# Designing a minibinder for a glycerophosphodiester phosphodiesterase

The target is a glycerophosphodiester phosphodiesterase from Dermabacteraceae. Its binding site is a largely helical patch rich in alanine and valine, bordered by charged and aromatic residues.

Target sequence: MPSSTTSGADRRTDRRADSRRAPASRFLPGPRPRRIAHRGLALDGAENTLRAFEDALAAGADMLETDTRATADGLALAVHDEDLLRTAGDPRRIAELTAEQAGGVRLAGGEPLAMLEDVLGSFPDVPVNIDVKAPSAIGPAVSAIARTRSADRVCIAGFDGAIVRRTIRTVQAATGTLPVHSPSRGVMASFLAARAVEAPDRVIRRILAPYGALQVPEQHQGYQVVTEANVAAAHRAGCEVHVWTVDDPVTMHDLLVKGVDGIITNRVDLLSELLDGA

Starting binder: MPSSSSVLEFALAVFGALNGESAEEVRRRIERYRRRARSATSRERRRALRRFRRVLASGDDSSSEEVAAALEEIFAVSGDLRDARRLVREA

The predicted pose of the binder on its target:
């Protein structure tokens, strides 16, 4: 991380290098490149827990990422899978539990499931990317966001654009603030198709106008999604590029060289080591 | 960047994979579009171009999904990357 050791004179001499930087972003405030902790930092396997989120922040995360599903009685939990088999050895489905039953579940190291409200409330200055996994989670997630007054620091994500659109509109109706949101799979495909046919920048801007960041894989089925040219095109449209899920430091470095604005990783500790130790 | 001969395959593979289709389903979709493109008339191509122009001119928030559909129509009537690029450039 040479910028922390760079004198003010060097920054002035780097003004030409800075002209290659992205235009002002429509995404959440915060430093770039963003260190985005995928389900926290959970080397012991207790993902999406308050402990994992605390550990991620202690390791230098700038932003947290979590997933949400709702219990049968409308409690938003930080949880990815439809059931608890992988994380707790418990085959019960989240949507079929009551909040009381969910409160009895223990993950690795005895960690309880986290309520989304507690994730948002315990870290009130931290931006959070929230993947809303099912329609039944929309109302409960909106309630958690409203009660913690976090609408201006969340990004609503999901591959299903209808869930995302309904979530952000419902947050707006409840709080007066329209949160930022991540493009759906269809929008990602549109961007790539437009890039492939060398569509003019006005087409790219139309595709990306509703969004502050593209949150994409590095490649898909052998096709490179993240290239220096694609990152530059997103930047010209005012959109950040965040790449998921990248746990290998060599790959992290290569993506940063291409100009990506954030890394979504299970290993935010390694990302911090890369960025602070350089 | 993919070669010009593979741009239709790339775009359709991305659309298919992002919609959860298997590799076999994606291959069948690509072959269907190739057959359709080889038989596309000048009238069909002009219709695809007009659709793309209308979506771009609208300027509304639904344009990202509508742009995707309009691009898919362009690919459905284009024989290769060069042809698709020409149609988009004319919009």
């Amino acid at each position: 991380m040479p910028s922390s050791t760079t004198s003010g004179a060097d920054r002035r001499t780097d003004r030409r290098a800075d002209s290659r930087r992205a235009p002002a972003s429509r995404f959440l405030p915060g430093p770039r490149p963003r260190r985005i902790a995928h389900r926290g930092l959970a080397l012991d396997g207790a993902e999406n827990t308050l402990r994992a989120f605390e550990d991620a922040l202690a390791a230098g995360a700038d932003m947290l990422e979590t997933d949400t599903r709702a219990t049968a009685d409308g409690l938003a939990l930080a949880v990815h899978d439809e059931d608890l088999l992988r994380t707790a050895g418990d085959p019960r489905r989240i949507a079929e539990l009551t909040a009381e039953q969910a409160g009895g579940v223990r993950l690795a190291g005895g960690e309880p499931l986290a309520m989304l409200e507690d994730v948002l409330g315990s870290f009130p200055d931290v931006p959070v990317n929230i993947d809303v996994k099912a329609p039944s989670a929309i109302g409960p997630a909106v309630s958690a966001i409203a009660r913690t007054r976090s609408a201006d620091r969340v990004c609503i994500a999901g591959f299903d654009g209808a869930i995302v659109r309904r979530t952000i509109r419902t947050v707006q109706a409840a709080t007066g603030t329209l949160p930022v949101h991540s493009p759906s799979r269809g929008v990602m495909a549109s961007f790539l198709a437009a890039r492939a046919v060398e569509a003019p920048d006005r087409v790219i801007r139309r595709i990306l106008a509703p969004y502050g960041a593209l949150q994409v894989p590095e490649q898909h089925q052998g096709y490179q999604v993240v290239t220096e040219a694609n990152v530059a095109a997103a930047h010209r449209a005012g959109c950040e590029v965040h790449v998921w899920t990248v746990d290998d430091p060599v790959t992290m470095h290569d993506l940063l060289v291409k100009g990506v604005d954030g890394i979504i990783t299970n290993r935010v500790d390694l990302l911090s080591e890369l960025l602070d130790g350089a | 960047m993919p070669s010009s001969s593979s741009v239709l395959e790339f775009a359709l593979a991305v659309f298919g994979a992002l919609n959860g289709e298997s590799a076999e389903e994606v291959r069948r979709r690509i072959e269907r579009y190739r057959r359709r493109a080889r038989s596309a008339t000048s009238r069909e191509r002009r219709r695809a171009l007009r659709r793309f122009r209308r979506v771009l001119a609208s300027g509304d928030d639904s344009s990202s999904e509508e742009v995707a559909a309009a691009l898919e129509e362009i690919f459905a009537v284009s024989g290769d990357l060069r042809d698709a690029r020409r149609l988009v450039r004319e919009a």

The binder has 91 residues, so every residue numbered higher belongs to the target. Initially, binder helix 1 lies along A189, L192 and Y223, helix 3 meets V203, and helices 4 and 5 cover A193, V197 and I207.

All structures and binding changes here are a computational model's predictions, not experimental observations. Each variant is compared with the template, the best design so far.

## L56->Y and L71->I

How should this variant rank against the template in predicted binding?

Result: Below it. In the template, L56 rests on V203 and hydrogen-bonds to R206 through its backbone, while L71 touches A194. The variant cannot be placed reliably. Either the bulky tyrosine or the beta-branched isoleucine may fit poorly.

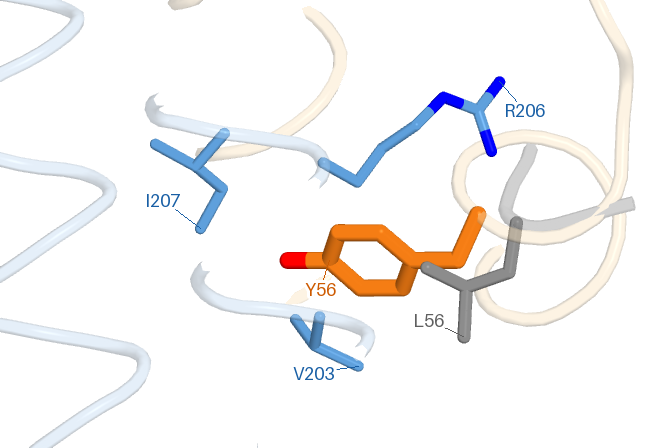
L56->Y near V203, R206 and I207, with the old side chain gray, the new one orange and target residues blue. The close-ups each come from a single predicted structure, whose polar contacts are dashed; the text follows the consensus of the predictions, so the two can differ.

## L18->A and S64->D

Could you tell me whether this variant is expected to lose or gain affinity?

Result: It gains a great deal and becomes the template. A18 keeps the leucine's contact with R185 but gives up M188 and A189. Where S64 only grazed the target, D64 sits against V187 and hydrogen-bonds to Y211, whose hydroxyl suits a carboxylate. Binder F15 also reaches S190 and A193. The new bond may anchor helix 4, although neither change is tested alone.

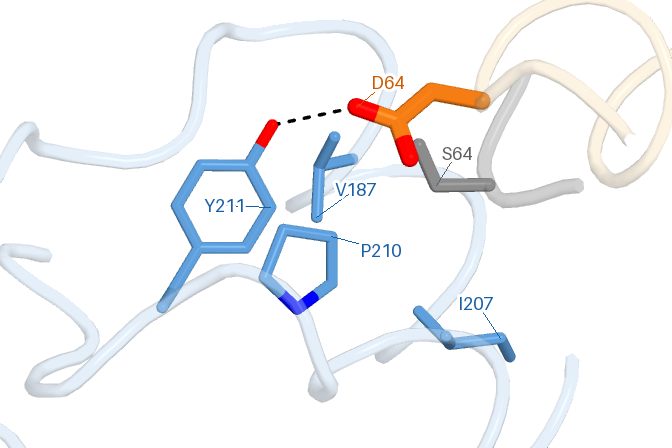
S64->D beside target V187, I207, P210 and Y211.

## A18->R, A68->P and L71->G

What do these changes do to predicted affinity?

Result: They lower it sharply, leaving no dependable pose. A18 touched R185, A68 brushed S190, and L71 covered S190, A193 and A194. Arginine may repel R185, while proline and glycine both tend to destabilize helices.

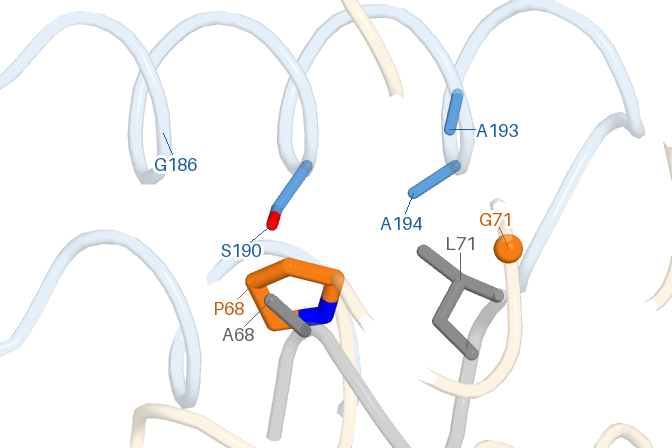
L71->G and A68->P opposite target G186, S190, A193 and A194.

## A13->Y, A17->E and V67->L

Do these changes damage modelled binding?

Result: They don't; binding improves, and all three enter the template. Each old residue hardly reached the target. Now Y13 leans on Q221, E17 hydrogen-bonds to H220, and L67 lies against R206 and I207. Binder S62 also gains a hydrogen bond to R206. Longer side chains plausibly close gaps, but their separate contributions are unknown.

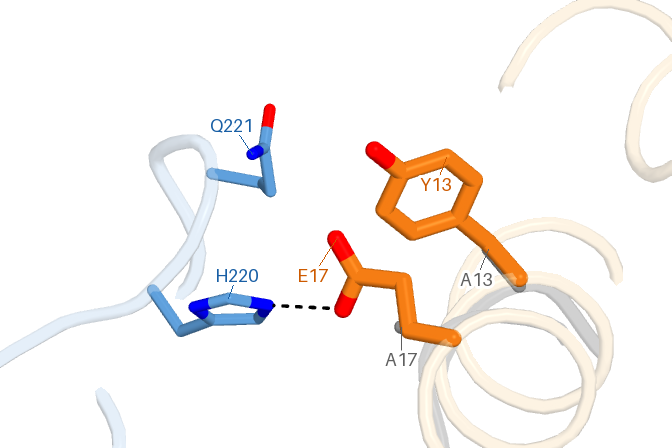
A17->E and A13->Y next to target H220 and Q221.

## E65->S and E90->W

Where should this variant rank in predicted binding?

Result: Far below the template. E65 formed a salt bridge with R165, and E90 skimmed R202; neither replacement holds a lasting contact. Binder L56 also leaves V203. Losing the salt bridge is a plausible cause, despite a new one between binder E17 and R185, but the tryptophan may contribute.

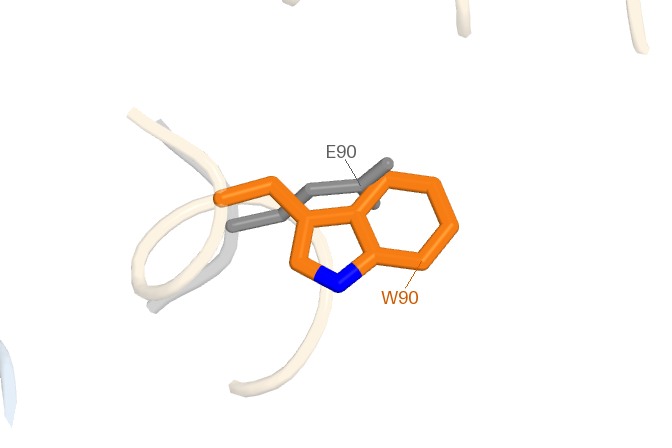
E90->W, with no target residue close enough to draw.

## E17->Y and L56->P

Would you expect this variant to lose or gain affinity?

Result: It is predicted to lose affinity. Y17 touches R185 and H220 but lacks the glutamate's hydrogen bond. P56 lets go of V203 and R206, and the backbones of binder G59 and S62 lose their bonds to R206. Proline may distort helix 3 and the loop that follows.

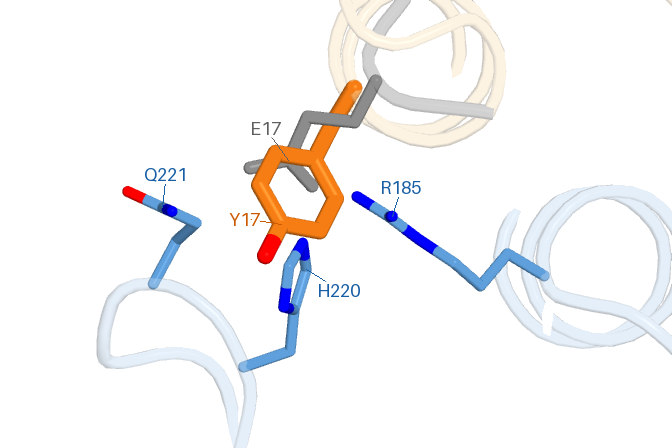
E17->Y among target R185, H220 and Q221.

## V14->I, L56->R and D64->H

What happens to computed affinity with these changes?

Result: It falls steeply, and the binder's placement becomes uncertain. V14 sat on A189, L56 on V203 and R206, and D64 bonded to Y211. Arginine brings positive charge toward R206 and histidine removes a well-placed carboxylate, so several explanations are possible.

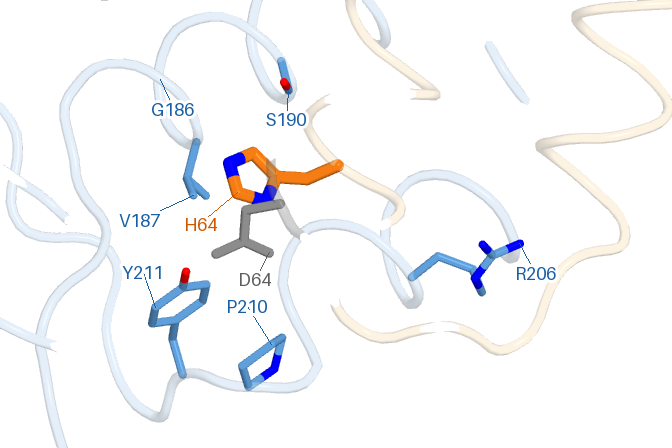
D64->H near target V187, S190, R206 and Y211.

## V7->D, F52->L and D64->E

Does this combination harm predicted binding?

Result: It does; binding suffers badly. E64 keeps V187 and the Y211 bond, adding a hydrogen bond to S184 and a salt bridge with R165. However, D7 and L52 lose the contacts that V7 made with A196 and F52 with V203. The lost nonpolar packing may outweigh the polar gains.

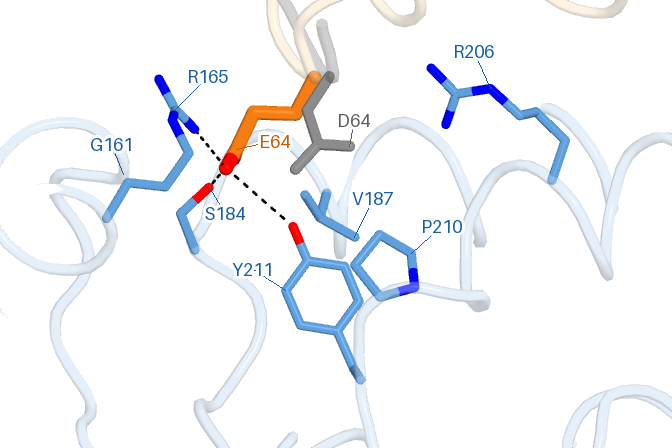
D64->E with target R165, S184, V187 and Y211.

## L56->T

How should this variant rank for predicted binding?

Result: About level with the template, which stays. Threonine keeps the leucine's contact with V203 but no longer rests on R206. Elsewhere, helix 1 loses some contacts and helix 5 gains others. A smaller side chain that still reaches V203 appears sufficient.

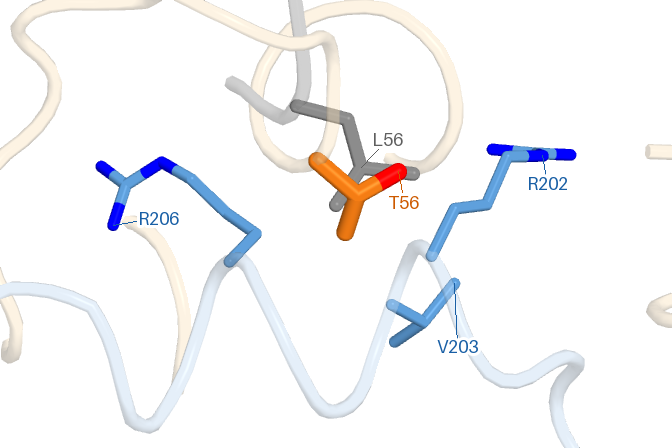
L56->T facing target R202, V203 and R206.

## F10->W, F52->A and L56->I

Can you say whether modelled affinity is lost or gained here?

Result: Much is lost, and no trustworthy pose emerges. F10 fitted against L192 and Y223, while F52 and L56 shared V203. Tryptophan could crowd its site, and alanine removes a broad hydrophobic surface, but the blame cannot be divided.

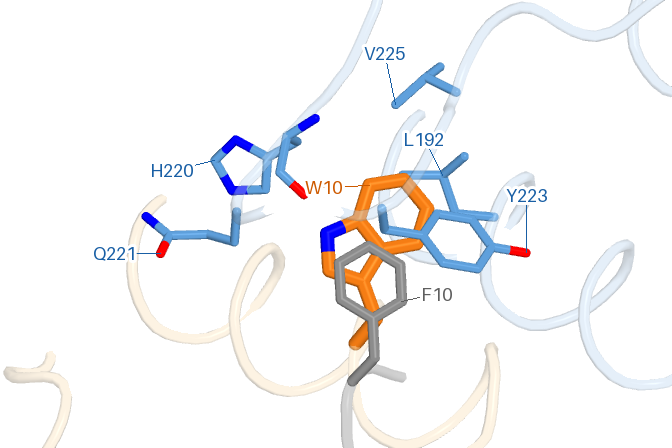
F10->W near target L192, H220, Q221 and Y223, with the variant laid onto the template's pose.

## F52->N

What does this single change do to predicted affinity?

Result: It lowers it greatly. The phenylalanine lay against V203; with asparagine, the model finds no convincing arrangement. Since leucine and alanine here also appear in much poorer variants, the large ring probably matters, whether for covering V203 or supporting the binder's fold.

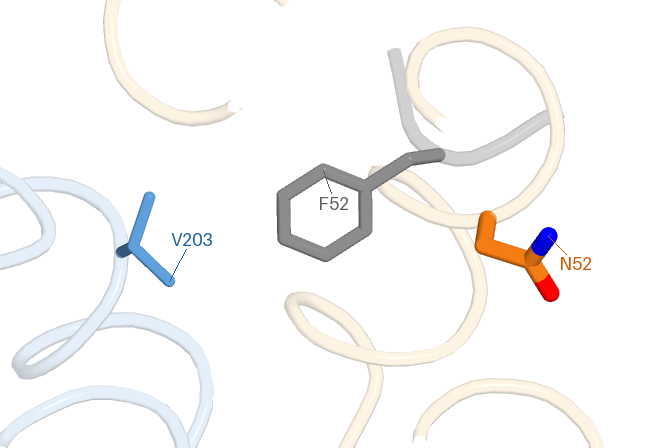
F52->N beside target V203.

## Y13->I, L71->A and R89->L

Do these substitutions weaken computed binding?

Result: They do, severely, and the pose is unresolved. Y13 touched Q221, L71 touched S190 and A194, and the R89 backbone bonded to R202. Every replacement of L71 accompanies a loss, suggesting that leucine fits this shallow surface, though it is never changed alone.

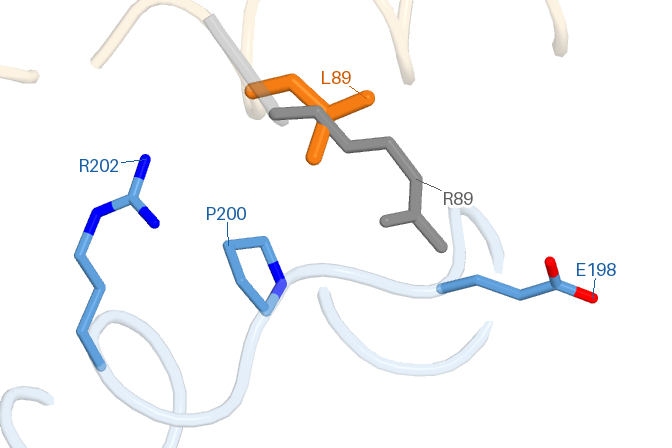
R89->L near target E198, P200 and R202.

## F15->N

Where does this variant stand in predicted binding?

Result: Below the template. F15 spanned A189, S190 and A193, whereas N15 reaches only A189. Binder Y13 and E17 also lose packing against Q221 and H220. A small polar amide seems a poor cover for this alanine-rich surface.

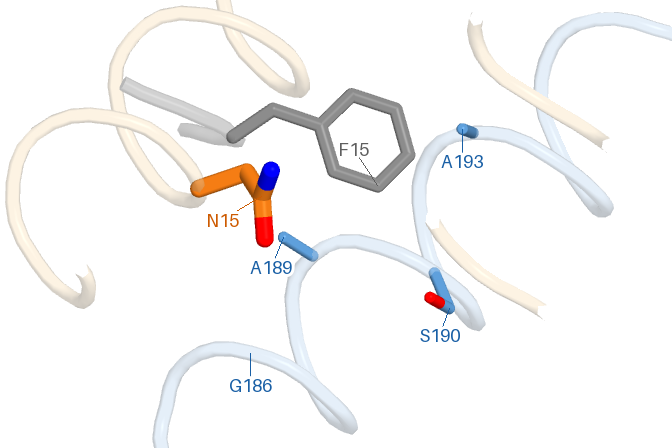
F15->N over target A189, S190 and A193.

## D64->Y

Would you tell me whether this variant should lose or gain affinity?

Result: It loses heavily in the prediction, with no credible pose. Aspartate nestled against V187 and bonded to Y211. Tyrosine is uncharged and may be too large, a reading consistent with the earlier histidine variant.

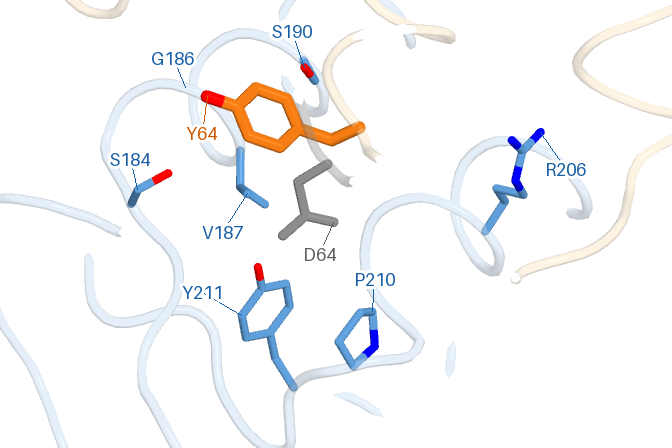
D64->Y near target S184, V187, R206 and Y211.

## A11->M

What does this change do to expected affinity?

Result: It raises it substantially, and the variant becomes the template. A11 touched only A193; methionine also reaches L192, A196 and Y223. Its flexible, nonpolar chain appears to fill spare room, more than compensating as binder V7 leaves A196 and F10 leaves L192.

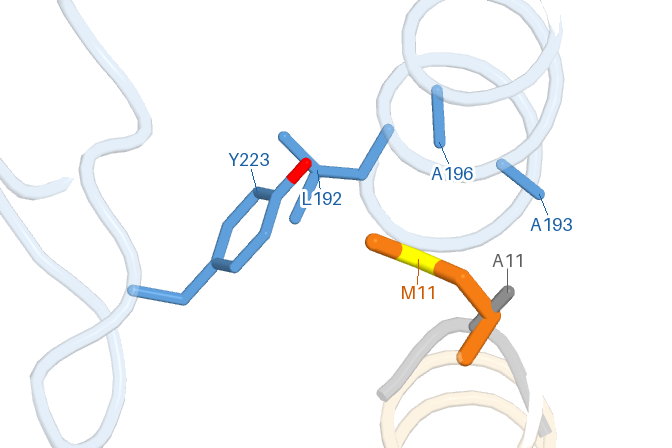
A11->M among target L192, A193, A196 and Y223.

## What the target wants from a binder

The best design carries A11->M, A13->Y, A17->E, L18->A, S64->D and V67->L. It is predicted to bind far better than the starting binder, with a confidently modelled interface.

Final binder: MPSSSSVLEFMLYVFGEANGESAEEVRRRIERYRRRARSATSRERRRALRRFRRVLASGDDSSDEELAAALEEIFAVSGDLRDARRLVREA

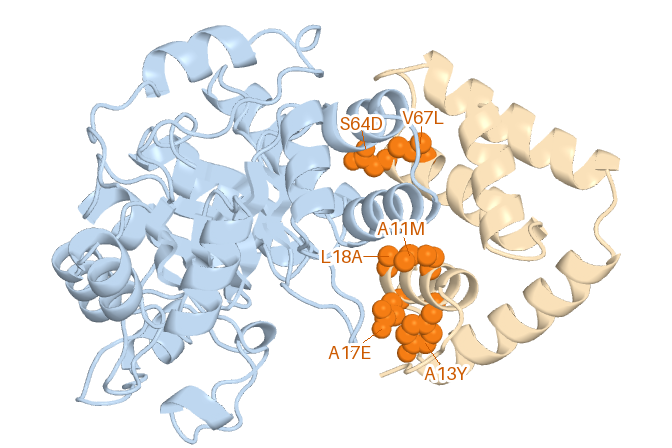
The final complex, with the target pale blue, the binder pale orange and side chains that differ from the start as orange spheres.

The predictions favor substantial hydrophobic side chains over the target's alanine-rich helix. Single changes support methionine at binder position 11 and phenylalanine at 15. Binder F10, V14, L67, L71, F75, L81 and V88 extend the packing, although their individual importance is untested. Position 56 accepts leucine or threonine against V203. F52 is worth keeping, even though it shows no steady target contact in the final model.

Around this patch, the favored designs pair acidic binder residues with polar target partners: D64 with Y211, E65 with R165, and E17 with H220 and Q221. The binder loop containing G59 and S62 holds R206.

The clearest things to avoid are asparagine at 15 or 52 and tyrosine at 64. Combined changes also argue, less firmly, against proline or glycine in the contacting helices, arginine facing R185 or R206, and trading nonpolar packing for extra polar bonds.